# Side-chain swaps in a minibinder against a Microbacterium polyketide synthase

The target was a polyketide synthase from Microbacterium, possibly just one domain of it. Its binding site combined helices and loops, with hydrophobic side chains lying alongside several acidic ones.

Target sequence: MSVTETGAAVENWLAGRIVAYGKKDAGDFTLDTDFSDIGLDSVYALTLCGDIEDEYGIEIDPELMWDHSSIRSLAGALRELGAV

Starting minibinder, 94 residues: SVKEALRRLLASLRRLLEERKEIAERDPRAARAQLPSFARELIAGGRERFEIIQANMGNRDPEYLRLVSEIYDVIDEMLALYFRVREEKRRANQ

Here is the predicted structure of the unmutated complex.
């Protein structure tokens, strides 16, 4: 976990989930690192979708993970949906 | 047992994949309308696989590893079908 900014709550939460999946440690990626470079394969992307839905009480289209390839981009998309 | 849980998951996902393939072939309009329920099935399958793997870190049993890999392959095939149907929906809507 390398992001602690107050205005980045969604980004921090997403980074925390990725660290919890065990693919990378907090210092090994940034908010702009491509998910493929983080090692997030298609099945782990589905897992993240489920975690987002559970945390924020929403339904999301899995395509969102392929349309938004970084934590920053995904967080922005979630905000535009009004989910966060 | 973990292997029984994986065998049940694999069988369930194979059945879902075949059902989704059949719908896509025989009734493309229904397949496009059913994308949200297909998405729920995909997310649920991926999460169940992950939960089993997390509970069984370090398991090197060959049958366990085979089942985990086969489940990944089925989910990946389901995703390919999902995106194919989604693309067909975009083309139908122009």
């Amino acid at each position: 976990m390398s992001v602690t900014e107050t205005g980045a709550a969604v980004e921090n939460w997403l980074a925390g989930r990725i660290v919890a999946y065990g693919k990378k440690d907090a210092g090994d990626f940034t908010l702009d690192t491509d998910f493929s470079d983080i090692g997030l394969d298609s099945v782990y992307a589905l897992t993240l979708c489920g975690d987002i839905e559970d945390e924020y009480g929403i339904e999301i289209d899995p395509e969102l993970m392929w349309d938004h390839s970084s934590i920053r981009s995904l967080a922005g998309a979630l905000r535009e949906l009004g989910a966060v | 047992s973990v292997k029984e849980a994986l065998r049940r998951l694999l069988a369930s996902l194979r059945r879902l994949l075949e059902e989704r393939k059949e719908i896509a072939e025989r009734d493309p309009r229904a397949a496009r309308a059913q994308l949200p329920s297909f998405a729920r099935e995909l997310i649920a399958g991926g999460r169940e696989r992950f939960e089993i793997i997390q509970a069984n870190m370090g398991n090197r049993d060959p049958e366990y590893l085979r089942l985990v890999s086969e489940i990944y392959d089925v989910i990946d095939e389901m995703l390919a079908l999902y995106f194919r149907v989604r693309e067909e929906k975009r083309r139908a809507n122009q």

At the start, the binder's helix 2 lay against target residues including Tyr44, Leu46, Glu53 and Pro62. Its helix 3 reached from the target's Asp41 and Val43 to Asp61, Glu63 and Trp66. Each trial made one swap in the template, meaning the best design up to that point. All structures and outcomes here were computed, and none was measured.

## Helices 2 and 3 and the scaffold behind them

Carrying Y72W, the binder in trial 1 was predicted to bind worse than the template. On helix 3, Tyr72 had rested against the target's Asp41 and Val43 and hydrogen-bonded to Ser42. Tryptophan stayed on Val43 but bonded to Asp41 instead, so the smaller ring with its hydroxyl may have suited this partly polar spot better.

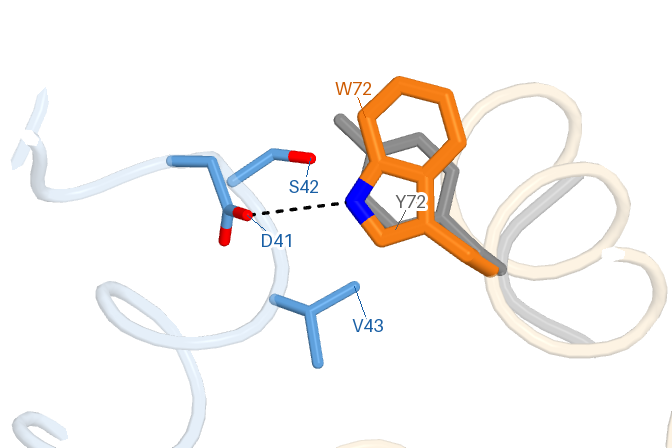
Y72W beside target Asp41, Ser42 and Val43, with the old side chain gray, the new one orange and target residues blue. Throughout, dashed lines are the polar contacts of just the one model drawn; some don't hold up in repeat predictions, and the text doesn't count them.

In trial 2, the predicted effect of I43N was unfavorable for binding. Ile43, on helix 2, had sat against the target's Cys49 and Pro62. Asparagine kept Cys49, left Pro62, and hydrogen-bonded to target Glu53 and the Ile60 backbone, while the binder's Arg40 lost its bonds to those same partners. The amide seemed to compete with a neighbor while giving up hydrophobic contact.

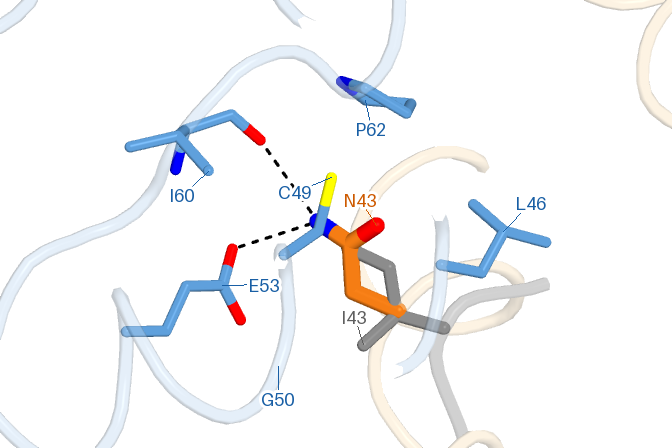
I43N among target Leu46, Cys49, Gly50, Glu53, Ile60 and Pro62.

Trial 3 looked at L9S, and the prediction was enhanced binding. Neither side chain at this helix 1 position made steady contact with the target. Elsewhere, the binder's Gln54 and Tyr72 gained hydrogen bonds to the target's Ala20 backbone and Asp41, respectively, and some packing came and went. The helices may have settled differently, though the contacts offered no direct explanation. Ser9 became part of the template.

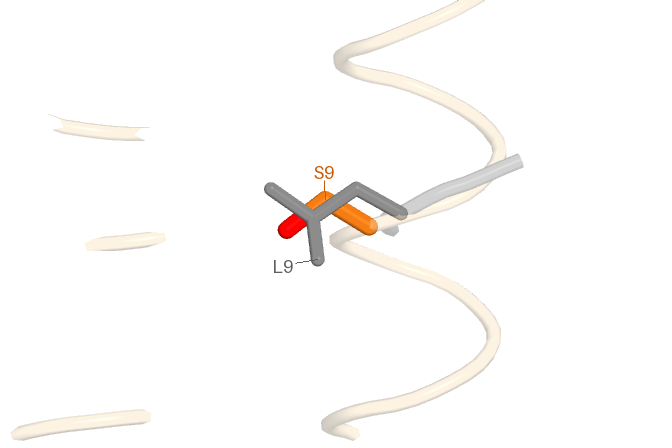
L9S, with no target residue near enough to draw.

Trial 4 concerned F50E, which was expected to worsen binding greatly. Phe50, on helix 2, had nestled among the target's Tyr21, Tyr44 and Thr47. With glutamate there, the binder could not be reliably placed on the target at all. A carboxylate was probably a poor substitute for a nonpolar ring on this largely aromatic patch.

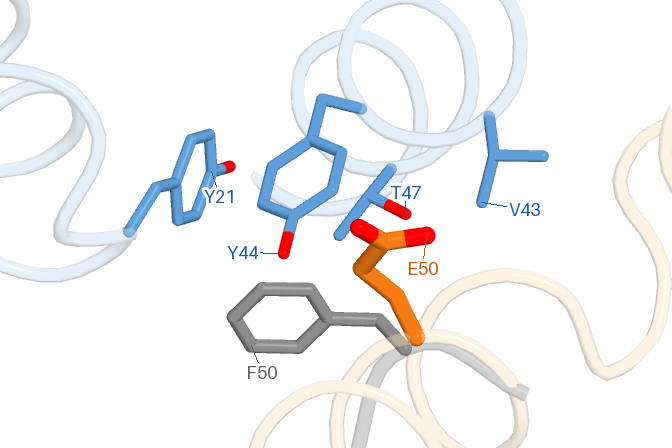
F50E, laid onto the earlier design's pose, with target Tyr21, Val43, Tyr44 and Thr47.

## Opposite the target's Leu46

Put simply, L42E in trial 5 made the modelled binder stick far less tightly. Leu42, on helix 2, had pressed against the target's Leu46, which glutamate only grazed. The likely cost was the loss of a hydrophobic pairing, along with a new negative charge facing an already acidic site.

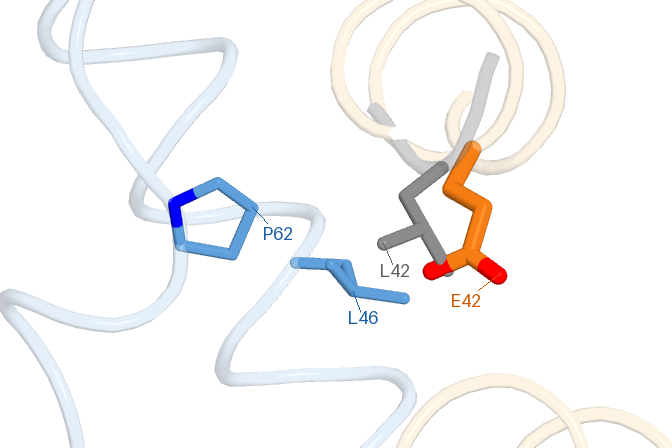
L42E beside target Leu46 and Pro62.

For the L42F variant in trial 6, the interface was predicted to bind far worse. Phenylalanine still reached the target's Leu46, but binder Leu79 lost that residue, and binder Ile43 came away from target Cys49 and Glu53. A new contact between binder Gln54 and target Tyr21 did not compensate. Being hydrophobic was apparently not enough, and the bulkier ring may have disturbed the packing around it.

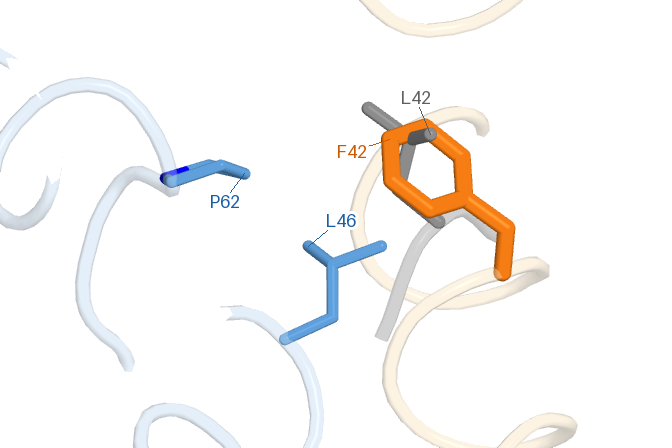
L42F beside target Leu46 and Pro62.

## Around the target's acidic loop

Carrying Y82N, the binder in trial 7 was severely impaired in predicted binding relative to the template. Tyr82, on helix 3, had hydrogen-bonded to the target's Asp61 and lain against both Asp61 and Pro62. Asparagine held no steady contact, and binder Arg90 lost its salt bridge to target Glu63. An amide can form hydrogen bonds, but this one was presumably too short to reach.

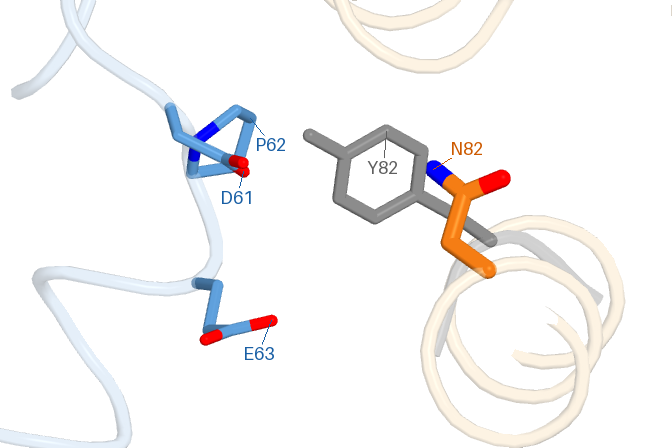
Y82N facing target Asp61, Pro62 and Glu63.

In trial 8, the computed effect of E87D was roughly neutral for binding. Neither acid at this helix 3 position engaged the target steadily, so a shorter side chain of the same charge plausibly mattered little. Binder Ile43 lost touch with target Pro62 at no evident cost, and the template kept Glu87.

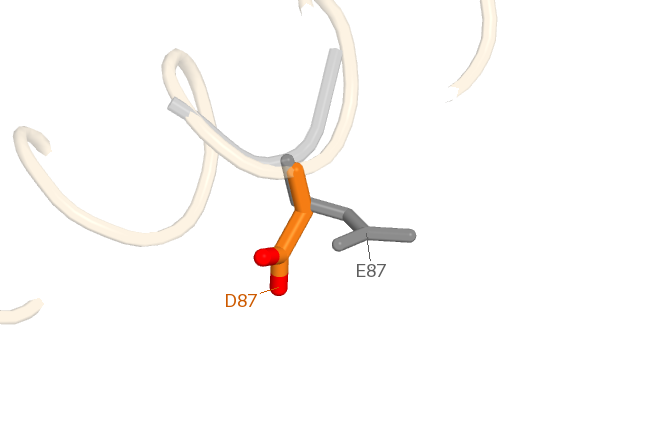
E87D, with no target residue close enough to show.

Trial 9 looked at Y82I, and the prediction was reduced binding. Isoleucine kept neither the tyrosine's hydrogen bond to target Asp61 nor its packing against the loop. As with asparagine, binder Leu79 also slipped off target Leu46. With a polar and a nonpolar replacement both falling short, tyrosine's long ring and terminal hydroxyl looked like the useful combination.

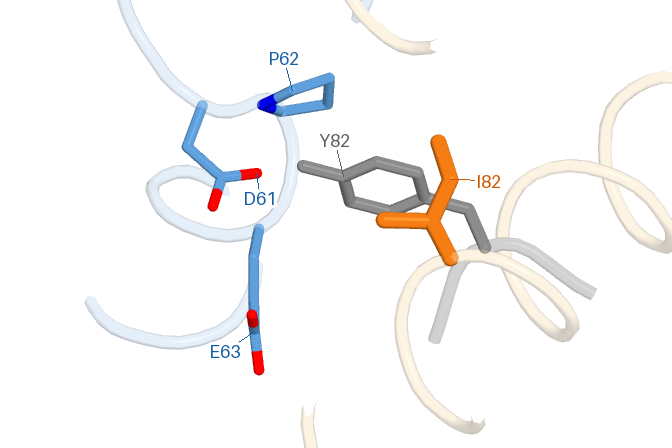
Y82I facing target Asp61, Pro62 and Glu63.

Trial 10 brought R90L, which tended to leave predicted binding alone. Leucine removed the salt bridge from this helix 3 position to the target's Glu63, but the neighbors rearranged. Binder Tyr82 moved its hydrogen bond from target Asp61 to Glu63, and binder Arg40 replaced Arg86 as the salt-bridge partner of Asp61. That reshuffling may have absorbed the loss. The template retained Arg90.

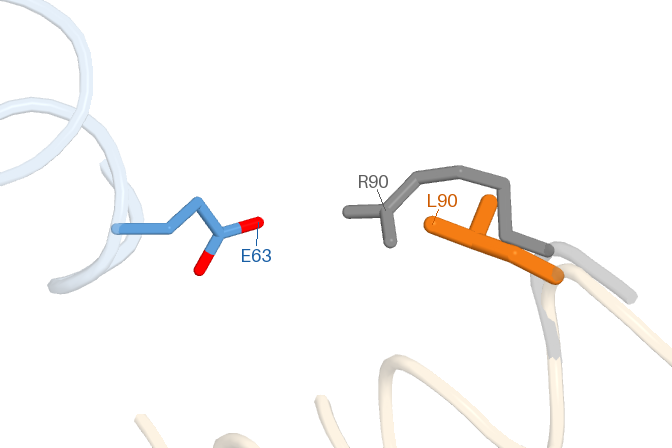
R90L near target Glu63.

In plain terms, R40N in trial 11 was predicted to make the binder hold on far less tightly. From helix 2, Arg40 had formed a salt bridge with the target's Glu53, leaned on Glu59 and hydrogen-bonded to the Ile60 backbone. Asparagine maintained none of this, probably because it lacked both the length and the positive charge to link the target's helix and loop.

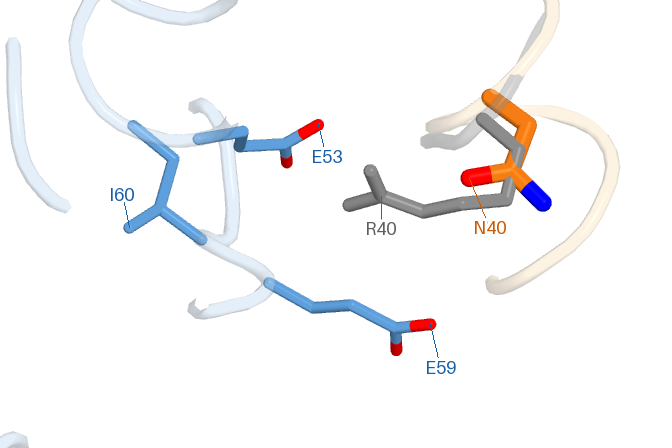
R40N with target Glu53, Glu59 and Ile60.

## Near the target's Trp66 and Val43

For the F83P variant in trial 12, the modelled interface bound far worse. Phe83, on helix 3, had covered the target's Glu63 and Trp66, whereas proline merely brushed Glu63. The binder's Arg86 and Arg90 also lost their salt bridges to that glutamate. Proline lacks the backbone NH used in helical hydrogen bonding, so local distortion may have compounded the loss of the aromatic ring.

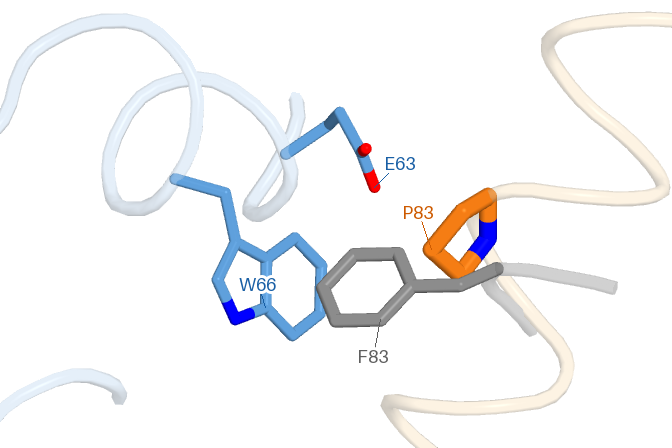
F83P beside target Glu63 and Trp66.

Carrying I75V, the binder in trial 13 was essentially unchanged in predicted binding. In the template, Ile75 on helix 3 only skimmed the target's Ser42, Val43 and Leu46. Valine settled against Val43 with no clear benefit, suggesting that either branched hydrophobic residue would serve. Ile75 stayed.

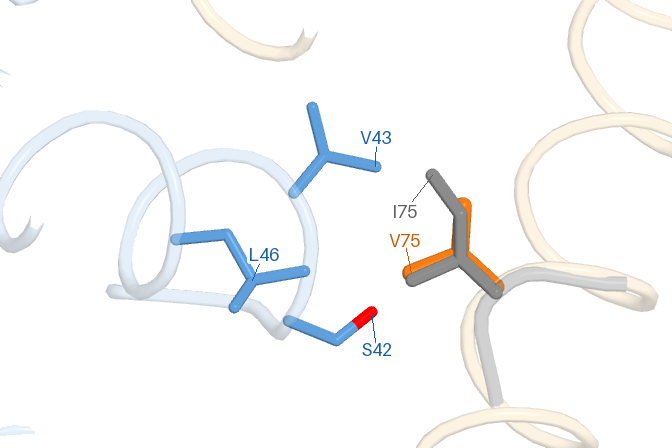
I75V with target Ser42, Val43 and Leu46.

In trial 14, the expected effect of F83W was unfavorable for binding. Tryptophan preserved the phenylalanine's contacts with target Glu63 and Trp66, but the binder's adjacent Tyr82 no longer lay against target Asp61 and Pro62. The larger ring seemed to fit at its neighbor's expense.

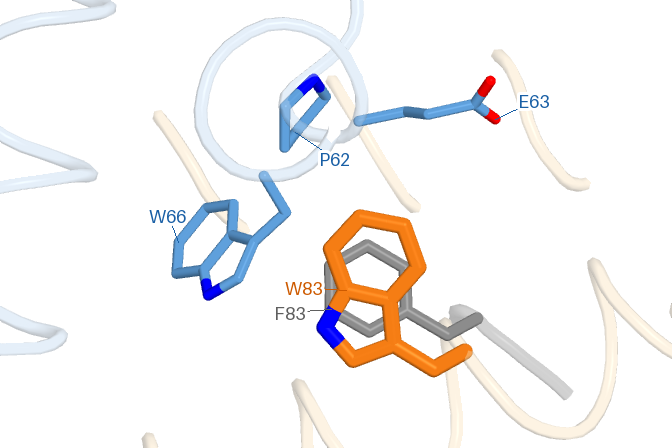
F83W with target Pro62, Glu63 and Trp66.

Trial 15 examined F83V, and the prediction was weaker binding. Valine reached the target's Trp66 but not Glu63. Over on helix 2, binder Leu42 lost target Leu46 and binder Ile43 lost target Pro62. Valine may have been too small to fill the space and keep the helices seated as phenylalanine had.

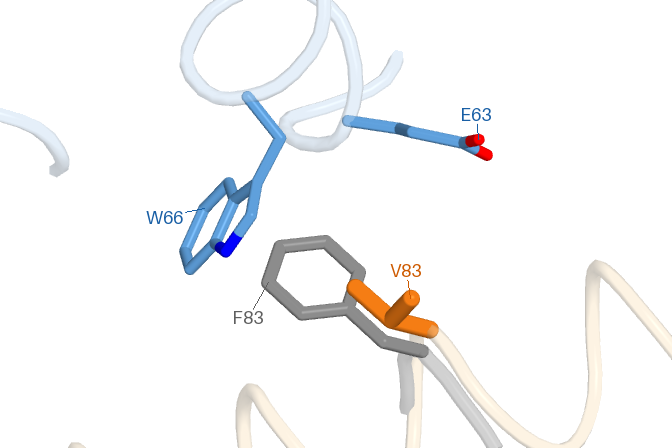
F83V beside target Glu63 and Trp66.

Trial 16 concerned R49L, which was predicted to improve binding. Arg49, on helix 2, had made no lasting contact with the target, while leucine lay against the target's Val43. Binder Arg47 regained contact with target Gly50, although binder Ile43 lost some packing and Gln54 lost its hydrogen bond to target Ala20. Giving a nonpolar target residue a nonpolar partner was the likeliest source of the gain, and Leu49 joined the template.

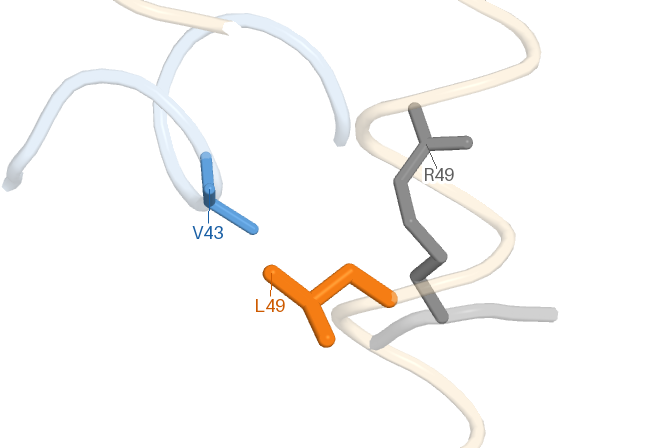
R49L next to target Val43.

## The interface as a whole

The best design carried L9S and R49L. It was predicted to bind far better than the starting design, and its interface was modelled with confidence.

Final sequence: SVKEALRRSLASLRRLLEERKEIAERDPRAARAQLPSFARELIAGGRELFEIIQANMGNRDPEYLRLVSEIYDVIDEMLALYFRVREEKRRANQ

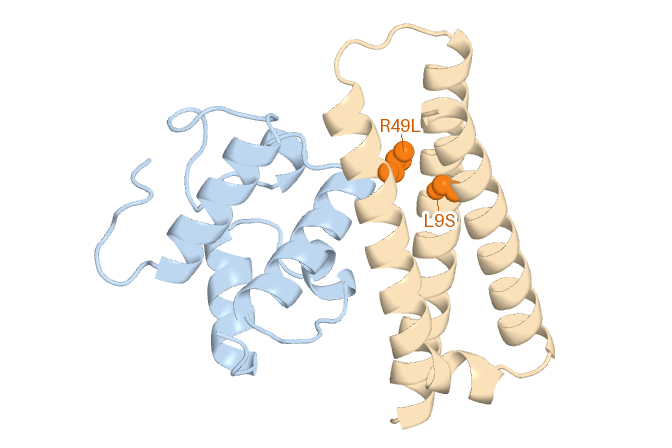
The final complex, with the target pale blue, the binder pale orange and the side chains changed by L9S and R49L as orange spheres.

Against this target, the predictions favored closely fitted hydrophobic side chains. On binder helix 2, that meant Phe50 on the target's Tyr21, Tyr44 and Thr47, Leu42 on target Leu46, Ile43 on target Cys49, and Leu49 on target Val43. On helix 3, Phe83 suited the target's Glu63 and Trp66 better than a larger or smaller residue did. Binder Leu79 also met target Leu46 and Trp66, but was never swapped.

Around that core, they favored polar side chains with reach: binder Arg40 for the target's Glu53 and Ile60 backbone, Tyr82 for target Asp61 and Pro62, and Tyr72 near target Asp41. The binder's Arg47 and Arg86 supplied further salt bridges and its Asp76 a hydrogen bond, though their importance went untested. Binder positions 75, 87 and 90 tolerated the swaps tried, and away from the interface serine was preferred to leucine at position 9.

The predictions argued against acids at binder positions 42 and 50, extra bulk at 42, 72 and 83, shorter side chains at 40 and 82, asparagine at 43, and proline or valine at 83. Several unfavorable swaps kept contacts of their own while a neighbor lost some, so a side chain was best judged together with the residues around it.